Antibody Fv design against FAD assembly factor SdhE

This site on SdhE, an FAD assembly factor from Alphaproteobacteria, mixes arginines with tyrosines and an isoleucine across helices and a loop. A binder must cover aromatic and aliphatic surface while accommodating long, positively charged side chains, a nearby aspartate and exposed backbone. Every structure and verdict here comes from prediction, and none from measurement.

Target sequence: MPESRDQRIRRLIYRSAYTGTRETDKLLGAFAREFLPVMDDAELTAYEDMLDYGDPDIWGWTSGQVELPDDINNSALDRLIAWVRSNPAL

Starting Fv: VH: QVQLQESGPGLVAPSQSLSITCTVSGFSLSSYIVNWVRQPPGKGLEWLGMILPNGRAEYNSALKSRLSISKDNSKSQVFLKMNSLHTDDTARYYCARDEMFVFDYWGQGTTLTVSS VL: DIVLTQSPASLSASVGETVTITCRASGNISWFFAWYQQKQGKSPQLLVYYVSDLADGVPSRFSGSGSGTQYSLKINSLQPEDFGSYYCQHTYELPVTFGGGTKLEIK

Co-folded model of the target and the binder:
Amino acid sequence: MPESRDQRIRRLIYRSAYTGTRETDKLLGAFAREFLPVMDDAELTAYEDMLDYGDPDIWGWTSGQVELPDDINNSALDRLIAWVRSNPAL
Amino acid sequence: QVQLQESGPGLVAPSQSLSITCTVSGFSLSSYIVNWVRQPPGKGLEWLGMILPNGRAEYNSALKSRLSISKDNSKSQVFLKMNSLHTDDTARYYCARDEMFVFDYWGQGTTLTVSS
Amino acid sequence: DIVLTQSPASLSASVGETVTITCRASGNISWFFAWYQQKQGKSPQLLVYYVSDLADGVPSRFSGSGSGTQYSLKINSLQPEDFGSYYCQHTYELPVTFGGGTKLEIK
């Protein structure tokens, strides 16, 4: 059977929460649990592509430690960064 | 076929250390999380922690200062160490495989008694 | 920590009866909810996962349901092999926690 949307969402949440460093997994896990269930297929694909950047890069960009390069264009990453900025308690 | 089997010392004195080994077969520790759970006699289940495929461990905060979870992928073994044992640590100790947020296979468990 | 409050703590029922065990979470849990059956002297066994999916080999007389903070396990037409203890569990976030258990005994 092809992967259902629910199976894809669960797989991406699992990958977000349990495959990296403690700090990045906590951040990505919280974001994924809140937002992946309401994303369409194109948004889920952008999110899956974002995960391929790797935890150190994602952490650097979302924590503000590293400036986002001009050649990185990913709508899920933009949404994650915006979410982190509007939720400083994260 | 997926199997997990715990082995440990059985009886340990207070203040000593515990080492329990979970030996797995039918799956790779490089692909699956393994969780540790304990159950005191006549009581419920308490999650102790887990070891991720990449080797990172997470712990129940109540026990974190006394726990260490590690593994050897090539031997298909996961190790639980607990220091400074109390009589309250008397329990049956289980390891369980995590398949996508589900503890789908459990070992038979091994009983630890902490007594003078 | 998400606390799971399971009720009742114990339950007596006859073969053929239908029973319901409930589990209340202190926070919302999406799909990250399971039920385990534990027979005396044995390890827990997965019964229901992702709220309502039956584990392999589990008879259709078992059903899980719920959403948000309220979850239930229903056992239709109890059989002798159904007596034992039942635990709910979440894996929504760390730490993983279990309900306090329900001991189901023969009346």
């Amino acid at each position: 059977m092809p992967e259902s949307r629910d199976q894809r969402i669960r797989r991406l949440i699992y990958r977000s929460a349990y495959t990296g460093t403690r700090e990045t997994d906590k951040l990505l896990g919280a974001f994924a649990r809140e937002f992946l269930p309401v994303m369409d297929d194109a948004e889920l694909t952008a999110y899956e592509d974002m995960l391929d950047y790797g935890d150190p890069d994602i952490w650097g960009w979302t924590s503000g430690q590293v400036e986002l390069p001009d050649d990185i264009n990913n709508s899920a990453l933009d949404r994650l960064i915006a979410w982190v900025r509007s939720n400083p308690a994260l | 076929q997926v199997q997990l089997q715990e082995s440990g010392p059985g009886l340990v004195a207070p203040s000593q250390s515990l080492s329990i080994t979970c030996t797995v077969s039918g799956f790779s520790l490089s692909s699956y999380i393994v969780n540790w759970v304990r159950q005191p006699p006549g009581k419920g289940l308490e999650w102790l922690g887990m070891i991720l495929p990449n080797g990172r461990a997470e712990y129940n905060s109540a026990l974190k200062s006394r726990l260490s979870i590690s593994k050897d992928n090539s031997k298909s073994q996961v190790f639980l160490k607990m220091n400074s044992l109390h009589t309250d640590d008397t329990a049956r100790y289980y390891c369980a495989r995590d398949e996508m947020f589900v503890f789908d296979y459990w070992g038979q468990g091994t009983t630890l008694t902490v007594s003078s | 920590d998400i606390v799971l409050t399971q009720s009742p703590a114990s339950l007596s029922a006859s073969v053929g009866e239908t029973v319901t065990i409930t589990c209340r979470a202190s926070g919302n849990i999406s799909w990250f909810f399971a039920w385990y059956q534990q027979k005396q002297g044995k390890s827990p066994q997965l019964l229901v996962y992702y709220v309502s999916d039956l584990a392999d080999g589990v008879p259709s007389r078992f059903s899980g349901s719920g959403s948000g903070t309220q979850y239930s396990l229903k056992i239709n037409s109890l059989q002798p092999e159904d007596f034992g203890s039942y635990y709910c569990q979440h894996t929504y976030e760390l730490p993983v926690t279990f309900g306090g258990g329900t001991k189901l005994e023969i009346k």

Numbering is sequential along each chain. HC and LC mark the binder's heavy and light chains, and residues without either label belong to the target. At the start, HC Ile33, Met50, Leu52 and Phe101 surround Tyr18, the second HC loop meets the stretch from Gly20 to Asp25, and LC aromatics lie near Arg10, Ile13 and Arg33.

The first variant changes HC methionine 100 to glutamate and LC threonine 91 to asparagine. The methionine rests against Arg11 and Tyr14, while the threonine grazes Tyr18 and Arg33. The variant is more likely to bind, by the model, and becomes the current lead. HC Glu100 keeps the same neighbours, LC Asn91 brushes Tyr18, and HC Asp98 gains a hydrogen bond to Tyr14. A negative charge plausibly suits the arginine-rich helix, though this pair alone cannot show which change matters.

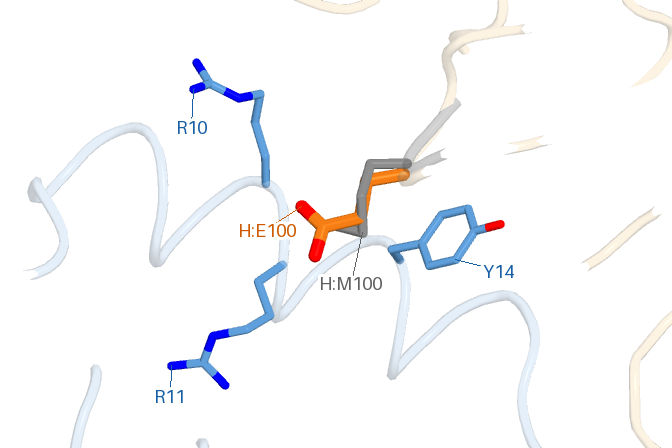
HC methionine 100 to glutamate beside Arg10, Arg11 and Tyr14, with the old side chain gray, the new one orange and target residues blue. The close-ups each come from a single predicted structure, whose polar contacts are dashed; the text goes by what most predictions agree on, which may be fewer bonds.

Next come HC isoleucine 33 to threonine and HC phenylalanine 101 to isoleucine. Both original residues contact Tyr14 and Tyr18, and the phenylalanine also reaches Ile13. The pair is predicted to be very harmful. The model cannot place the binder reliably, perhaps because both changes remove nonpolar surface from around the tyrosines.

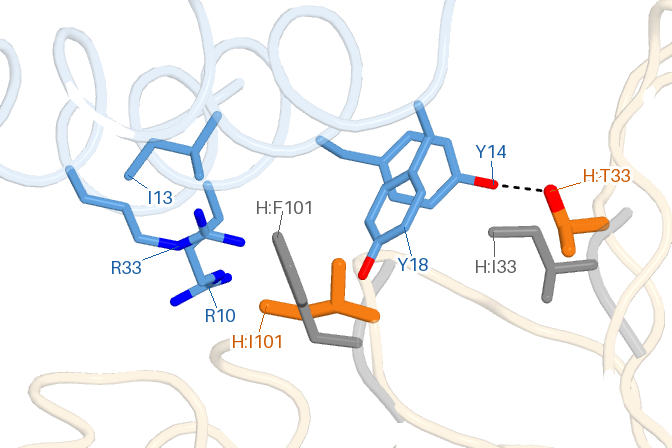
HC phenylalanine 101 to isoleucine and isoleucine 33 to threonine, with Arg10, Ile13, Tyr14, Tyr18 and Arg33.

Another variant takes HC alanine 57 to aspartate and HC aspartate 98 to tryptophan. The alanine's backbone hydrogen bonds to Arg22, and the aspartate lies against Tyr14 and bonds to it. The result is about level by the score, so the current lead stays. HC Asp57 adds a salt bridge to Arg22, and HC Trp98 meets Tyr18 in place of Tyr14. Nearby contacts shift too, with HC Glu100 losing Arg11 and Tyr14, so gains and losses may cancel.

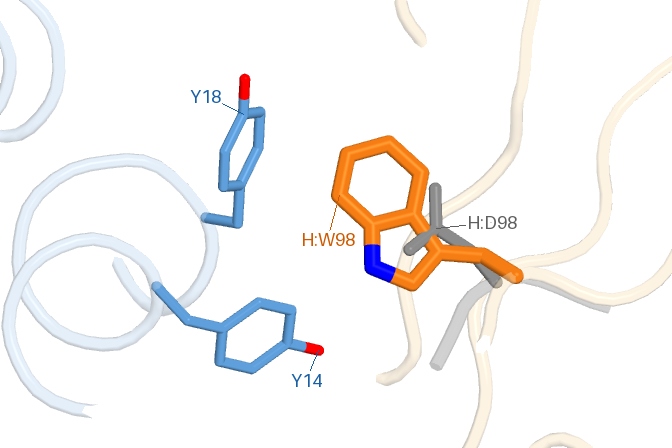
HC aspartate 98 to tryptophan, with Tyr14 and Tyr18.

A broader variant combines HC asparagine 54 to tyrosine, HC arginine 56 to aspartate, HC glutamate 58 to arginine and LC tryptophan 31 to tyrosine. HC Asn54 and Arg56 hydrogen bond to the Gly20 backbone, HC Arg56 pairs with Asp25, and HC Glu58 pairs with Arg22. The tryptophan covers Asp6, Ile9, Arg10 and Pro37. This design is far less likely to bind, by the model, and has no dependable docking position. Reversing both charges probably turns salt bridges into repulsions, although the other changes may contribute.

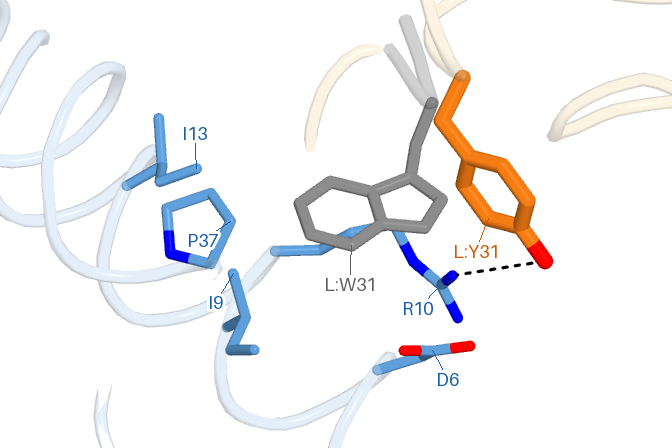
LC tryptophan 31 to tyrosine among Asp6, Ile9, Arg10, Ile13 and Pro37.

LC tryptophan 31 to tyrosine is then paired with HC aspartate 98 to glutamate, altering the ring that spans Asp6, Ile9, Arg10 and Pro37 and the acid bonded to Tyr14. Together they are expected to hurt. HC Glu98 preserves the Tyr14 contacts, but LC Tyr31 reaches only Arg10. The smaller ring's reduced coverage is a possible cause, though the longer acid is not ruled out.

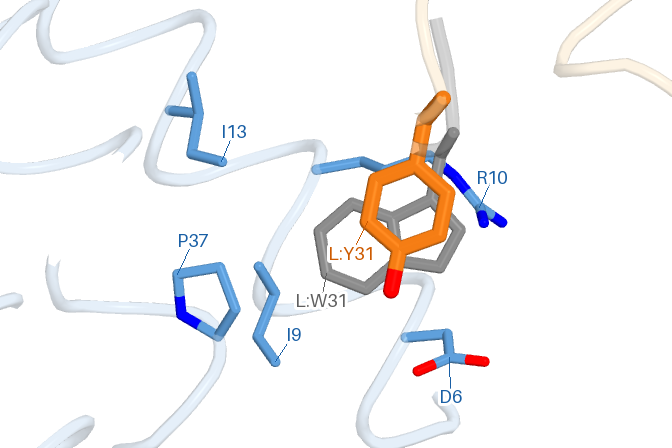
LC tryptophan 31 to tyrosine, shown with Asp6, Ile9, Arg10, Ile13 and Pro37.

LC valine 96 to isoleucine adds a carbon at a position with no lasting target contact. This variant is superior by the score and becomes the current lead. The isoleucine also stays clear of the target, so contacts do not explain the gain. Better filling within the antibody is one possibility.

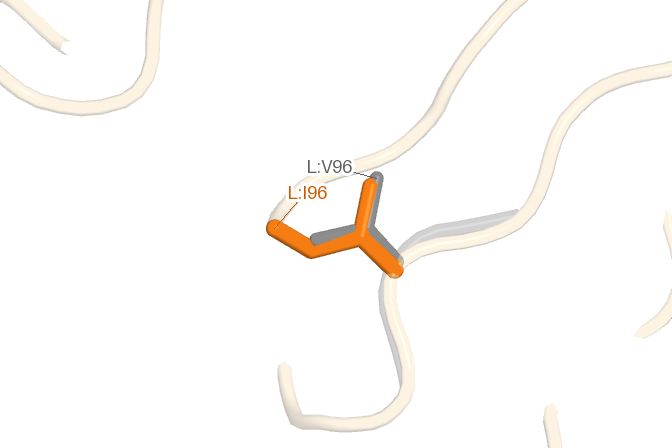
LC valine 96 to isoleucine, with no target residue near enough to draw.

HC proline 53 to valine comes with HC asparagine 54 to leucine. The proline makes no regular contact with the target, whereas the asparagine hydrogen bonds to the Gly20 backbone. The changes are predicted to be harmful. HC Val53 remains away from the target, and HC Leu54 only skims Thr19. A leucine side chain cannot supply the hydrogen bond, and removing proline may also loosen the loop.

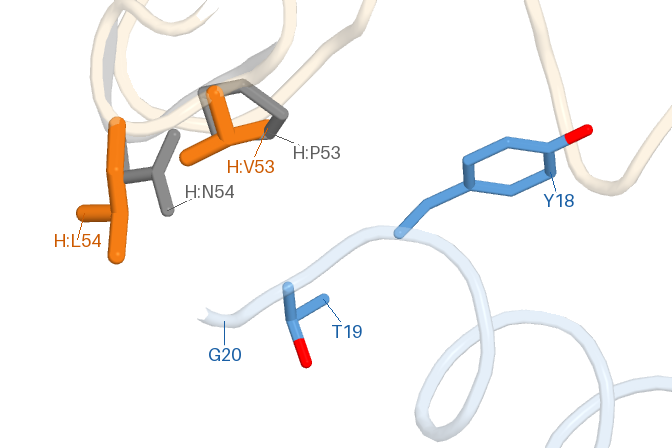
HC asparagine 54 to leucine and proline 53 to valine near Tyr18, Thr19 and Gly20.

The following variant carries HC isoleucine 33 to asparagine, HC leucine 52 to asparagine, LC phenylalanine 32 to leucine and LC tyrosine 50 to phenylalanine. The original HC residues flank Tyr18, with HC Ile33 also touching Tyr14. LC Phe32 meets Ile13, and LC Tyr50 meets Arg10. The combination is far inferior by the score, and its placement is uncertain. Polar amides probably make a poor lining for Tyr18, but the LC changes cannot be separated from them.

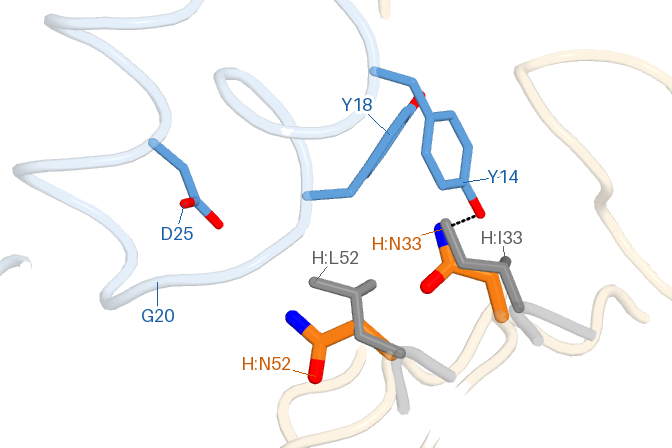
HC isoleucine 33 to asparagine and leucine 52 to asparagine, with Tyr14, Tyr18, Gly20 and Asp25.

HC phenylalanine 101 to tryptophan is tried with LC tyrosine 92 to glutamate. The phenylalanine sits among Ile13, Tyr14 and Tyr18, and the tyrosine lies along Arg33 and bonds to it through backbone. These changes are expected to hurt badly. No trustworthy complex emerges. Tryptophan may be too bulky here, and glutamate, despite its complementary charge, lacks a flat face for the arginine to rest on.

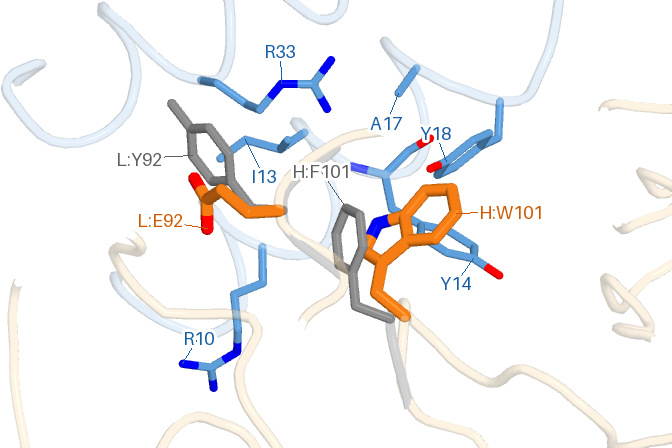
HC phenylalanine 101 to tryptophan and LC tyrosine 92 to glutamate, laid onto the earlier design's pose, with Arg10, Ile13, Tyr14, Ala17, Tyr18 and Arg33.

HC glutamate 100 to methionine, made alone, restores the starting residue beside Arg11 and Tyr14. The variant is less likely to bind, by the model. Methionine touches the same residues, but HC Asp98 loses its close fit against Tyr14. This isolates a preference for glutamate over methionine, perhaps through general attraction to the nearby arginines, since no salt bridge is seen.

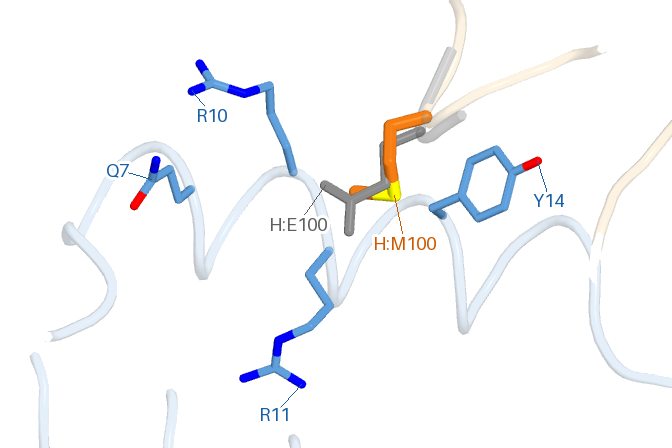
HC glutamate 100 to methionine, with Gln7, Arg10, Arg11 and Tyr14.

Next, HC phenylalanine 101 to leucine accompanies LC tyrosine 50 to phenylalanine. The former residue contacts Ile13, Tyr14 and Tyr18, and the latter Arg10. By the score the variant is much inferior, and the model finds no convincing arrangement. Isoleucine, tryptophan and leucine at HC 101 have each appeared in heavy losses, suggesting that phenylalanine's size and shape matter. Each came with another change, however, here the loss of a hydroxyl.

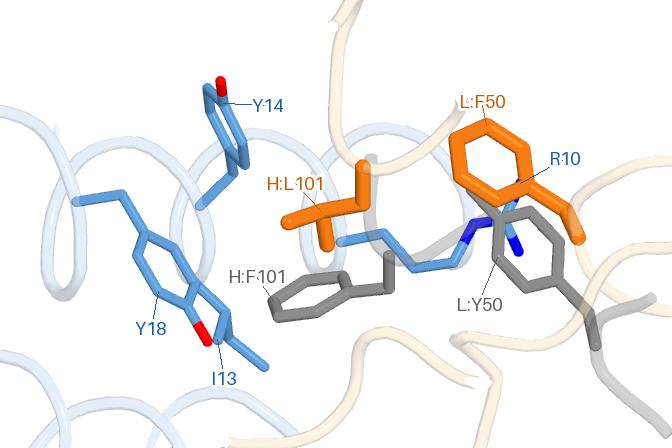
HC phenylalanine 101 to leucine and LC tyrosine 50 to phenylalanine, with Arg10, Ile13, Tyr14 and Tyr18.

HC asparagine 54 to threonine and LC tyrosine 50 to glutamine replace a hydrogen bond partner of Gly20 and a ring against Arg10. The pair is predicted to be strongly harmful. LC Gln50 hydrogen bonds to Arg10, which also gains contacts with HC Glu100 and Phe101. However, HC Thr54 merely grazes Thr19 and Gly20, HC Ile33 loses Tyr14, and LC Tyr92 no longer lies along Arg33. The new Arg10 contacts apparently fail to offset the poorer fit elsewhere.

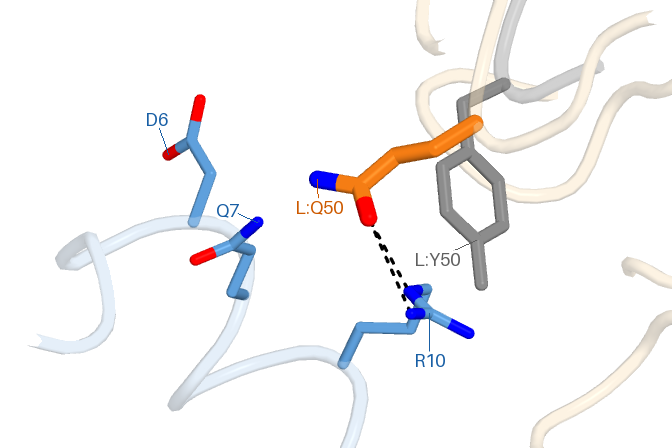
LC tyrosine 50 to glutamine beside Asp6, Gln7 and Arg10.

Another variant makes HC aspartate 98 to asparagine and HC glutamate 100 to aspartate. HC Asp98 bonds to Tyr14, and HC Glu100 lies against Arg11 and Tyr14. The model rates it much less likely to bind and gives no reliable orientation. Although chemically conservative, the changes remove one charge and shorten the reach of another, which may weaken the loop's fit to the positive helix.

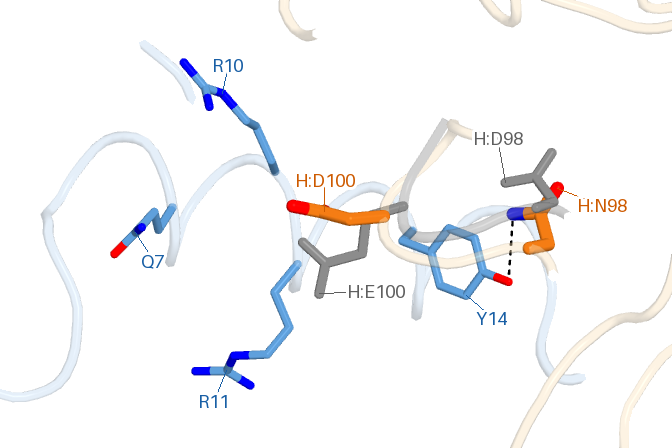
HC glutamate 100 to aspartate and aspartate 98 to asparagine, with Gln7, Arg10, Arg11 and Tyr14.

HC phenylalanine 103 to tryptophan is combined with LC valine 51 to alanine, LC asparagine 91 to threonine and LC leucine 94 to glycine. The first two positions have no persistent target contact, and the other two only brush Tyr18. The set is expected to help and becomes the current lead. None of the new residues steadily touches the target, but LC Phe32 gains contact with Arg33. The benefit may come from how the loops settle, and no single change can be credited.

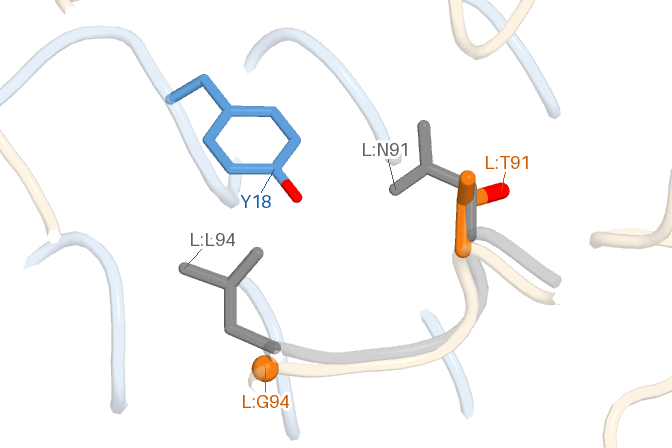
LC asparagine 91 to threonine and leucine 94 to glycine, with Tyr18.

HC arginine 56 to valine replaces a side chain that hydrogen bonds to the Gly20 backbone, lies along Thr21 and Arg22, and forms a salt bridge with Asp25. The variant is inferior by the score. Valine only just reaches Gly20, while HC Glu58 loses its bridge to Arg22 and sits near the like-charged Asp25. The arginine seems to organize this polar network, outweighing any repulsion from Arg22.

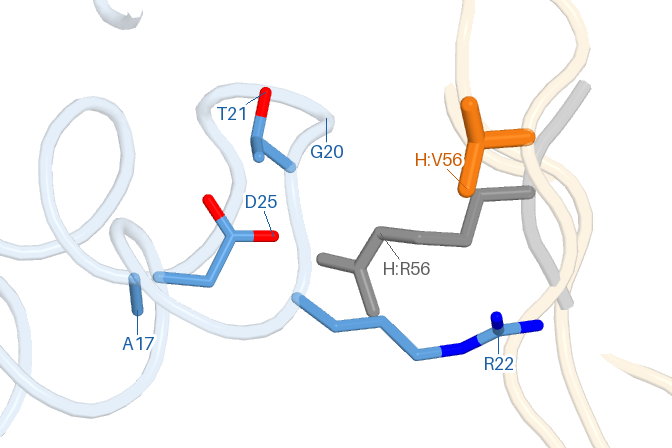
HC arginine 56 to valine, with Ala17, Gly20, Thr21, Arg22 and Asp25.

A further variant joins HC leucine 52 to isoleucine, HC arginine 56 to glutamate, HC glutamate 58 to tyrosine and LC tyrosine 50 to glutamate. The original residues engage Tyr18, the Gly20 to Asp25 stretch, Arg22 and Arg10, respectively. The changes are predicted to be highly harmful, leaving the complex poorly defined. Removing both salt bridge partners and placing an acid near Asp25 is a likely cause, though the other changes may share the blame.

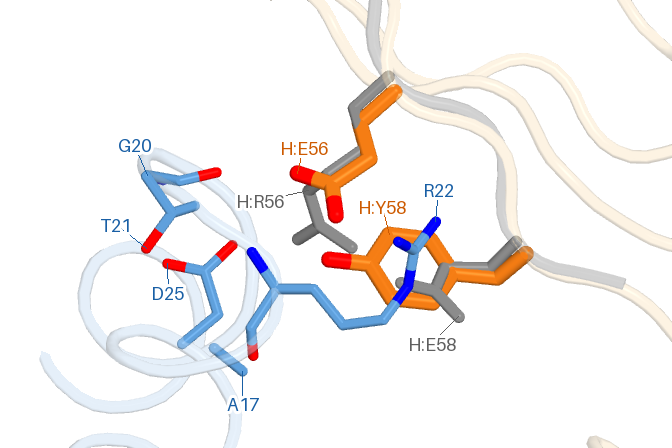
HC arginine 56 to glutamate and glutamate 58 to tyrosine, laid onto the earlier design's pose, with Ala17, Gly20, Thr21, Arg22 and Asp25.

The best design overall keeps HC methionine 100 to glutamate, HC phenylalanine 103 to tryptophan, LC valine 51 to alanine, LC leucine 94 to glycine and LC valine 96 to isoleucine. LC 91 is back to its original threonine. The design is far superior to the start by the score, and its interface is modelled with confidence.

Final Fv: VH: QVQLQESGPGLVAPSQSLSITCTVSGFSLSSYIVNWVRQPPGKGLEWLGMILPNGRAEYNSALKSRLSISKDNSKSQVFLKMNSLHTDDTARYYCARDEEFVWDYWGQGTTLTVSS VL: DIVLTQSPASLSASVGETVTITCRASGNISWFFAWYQQKQGKSPQLLVYYASDLADGVPSRFSGSGSGTQYSLKINSLQPEDFGSYYCQHTYEGPITFGGGTKLEIK

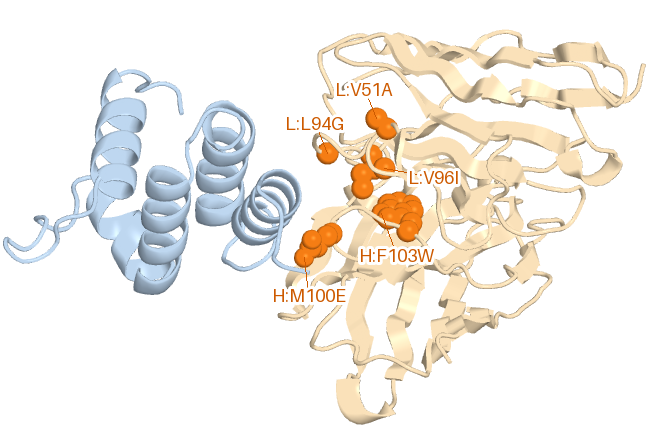
The final complex, with the target pale blue, the binder pale orange and side chains that differ from the start as orange spheres.

The predictions favor a nonpolar cradle for Ile13, Tyr14 and Tyr18, built from phenylalanine at HC 101 and the aliphatic side chains of HC Ile33, Met50 and Leu52. Beside it they favor glutamate at HC 100 near Arg11, with HC Asp98 retained at Tyr14. The Gly20 backbone is best served by HC Asn54 and Arg56, with the arginine also pairing with Asp25 and HC Glu58 with Arg22. LC Trp31, Phe32, Tyr50 and Tyr92 provide aromatic faces for Arg10, Ile13 and Arg33, and the modelled gains suggest room for tuning just behind the interface.

The changes to avoid, by the model, are polar residues in the cradle, resizing HC Phe101, removing or reversing the charges at HC 56 and 58, and trading the LC rings for smaller or acidic side chains. Only the preferences at HC 56, HC 100 and LC 96 rest on single changes; the others are inferred from combinations or from the modelled contacts.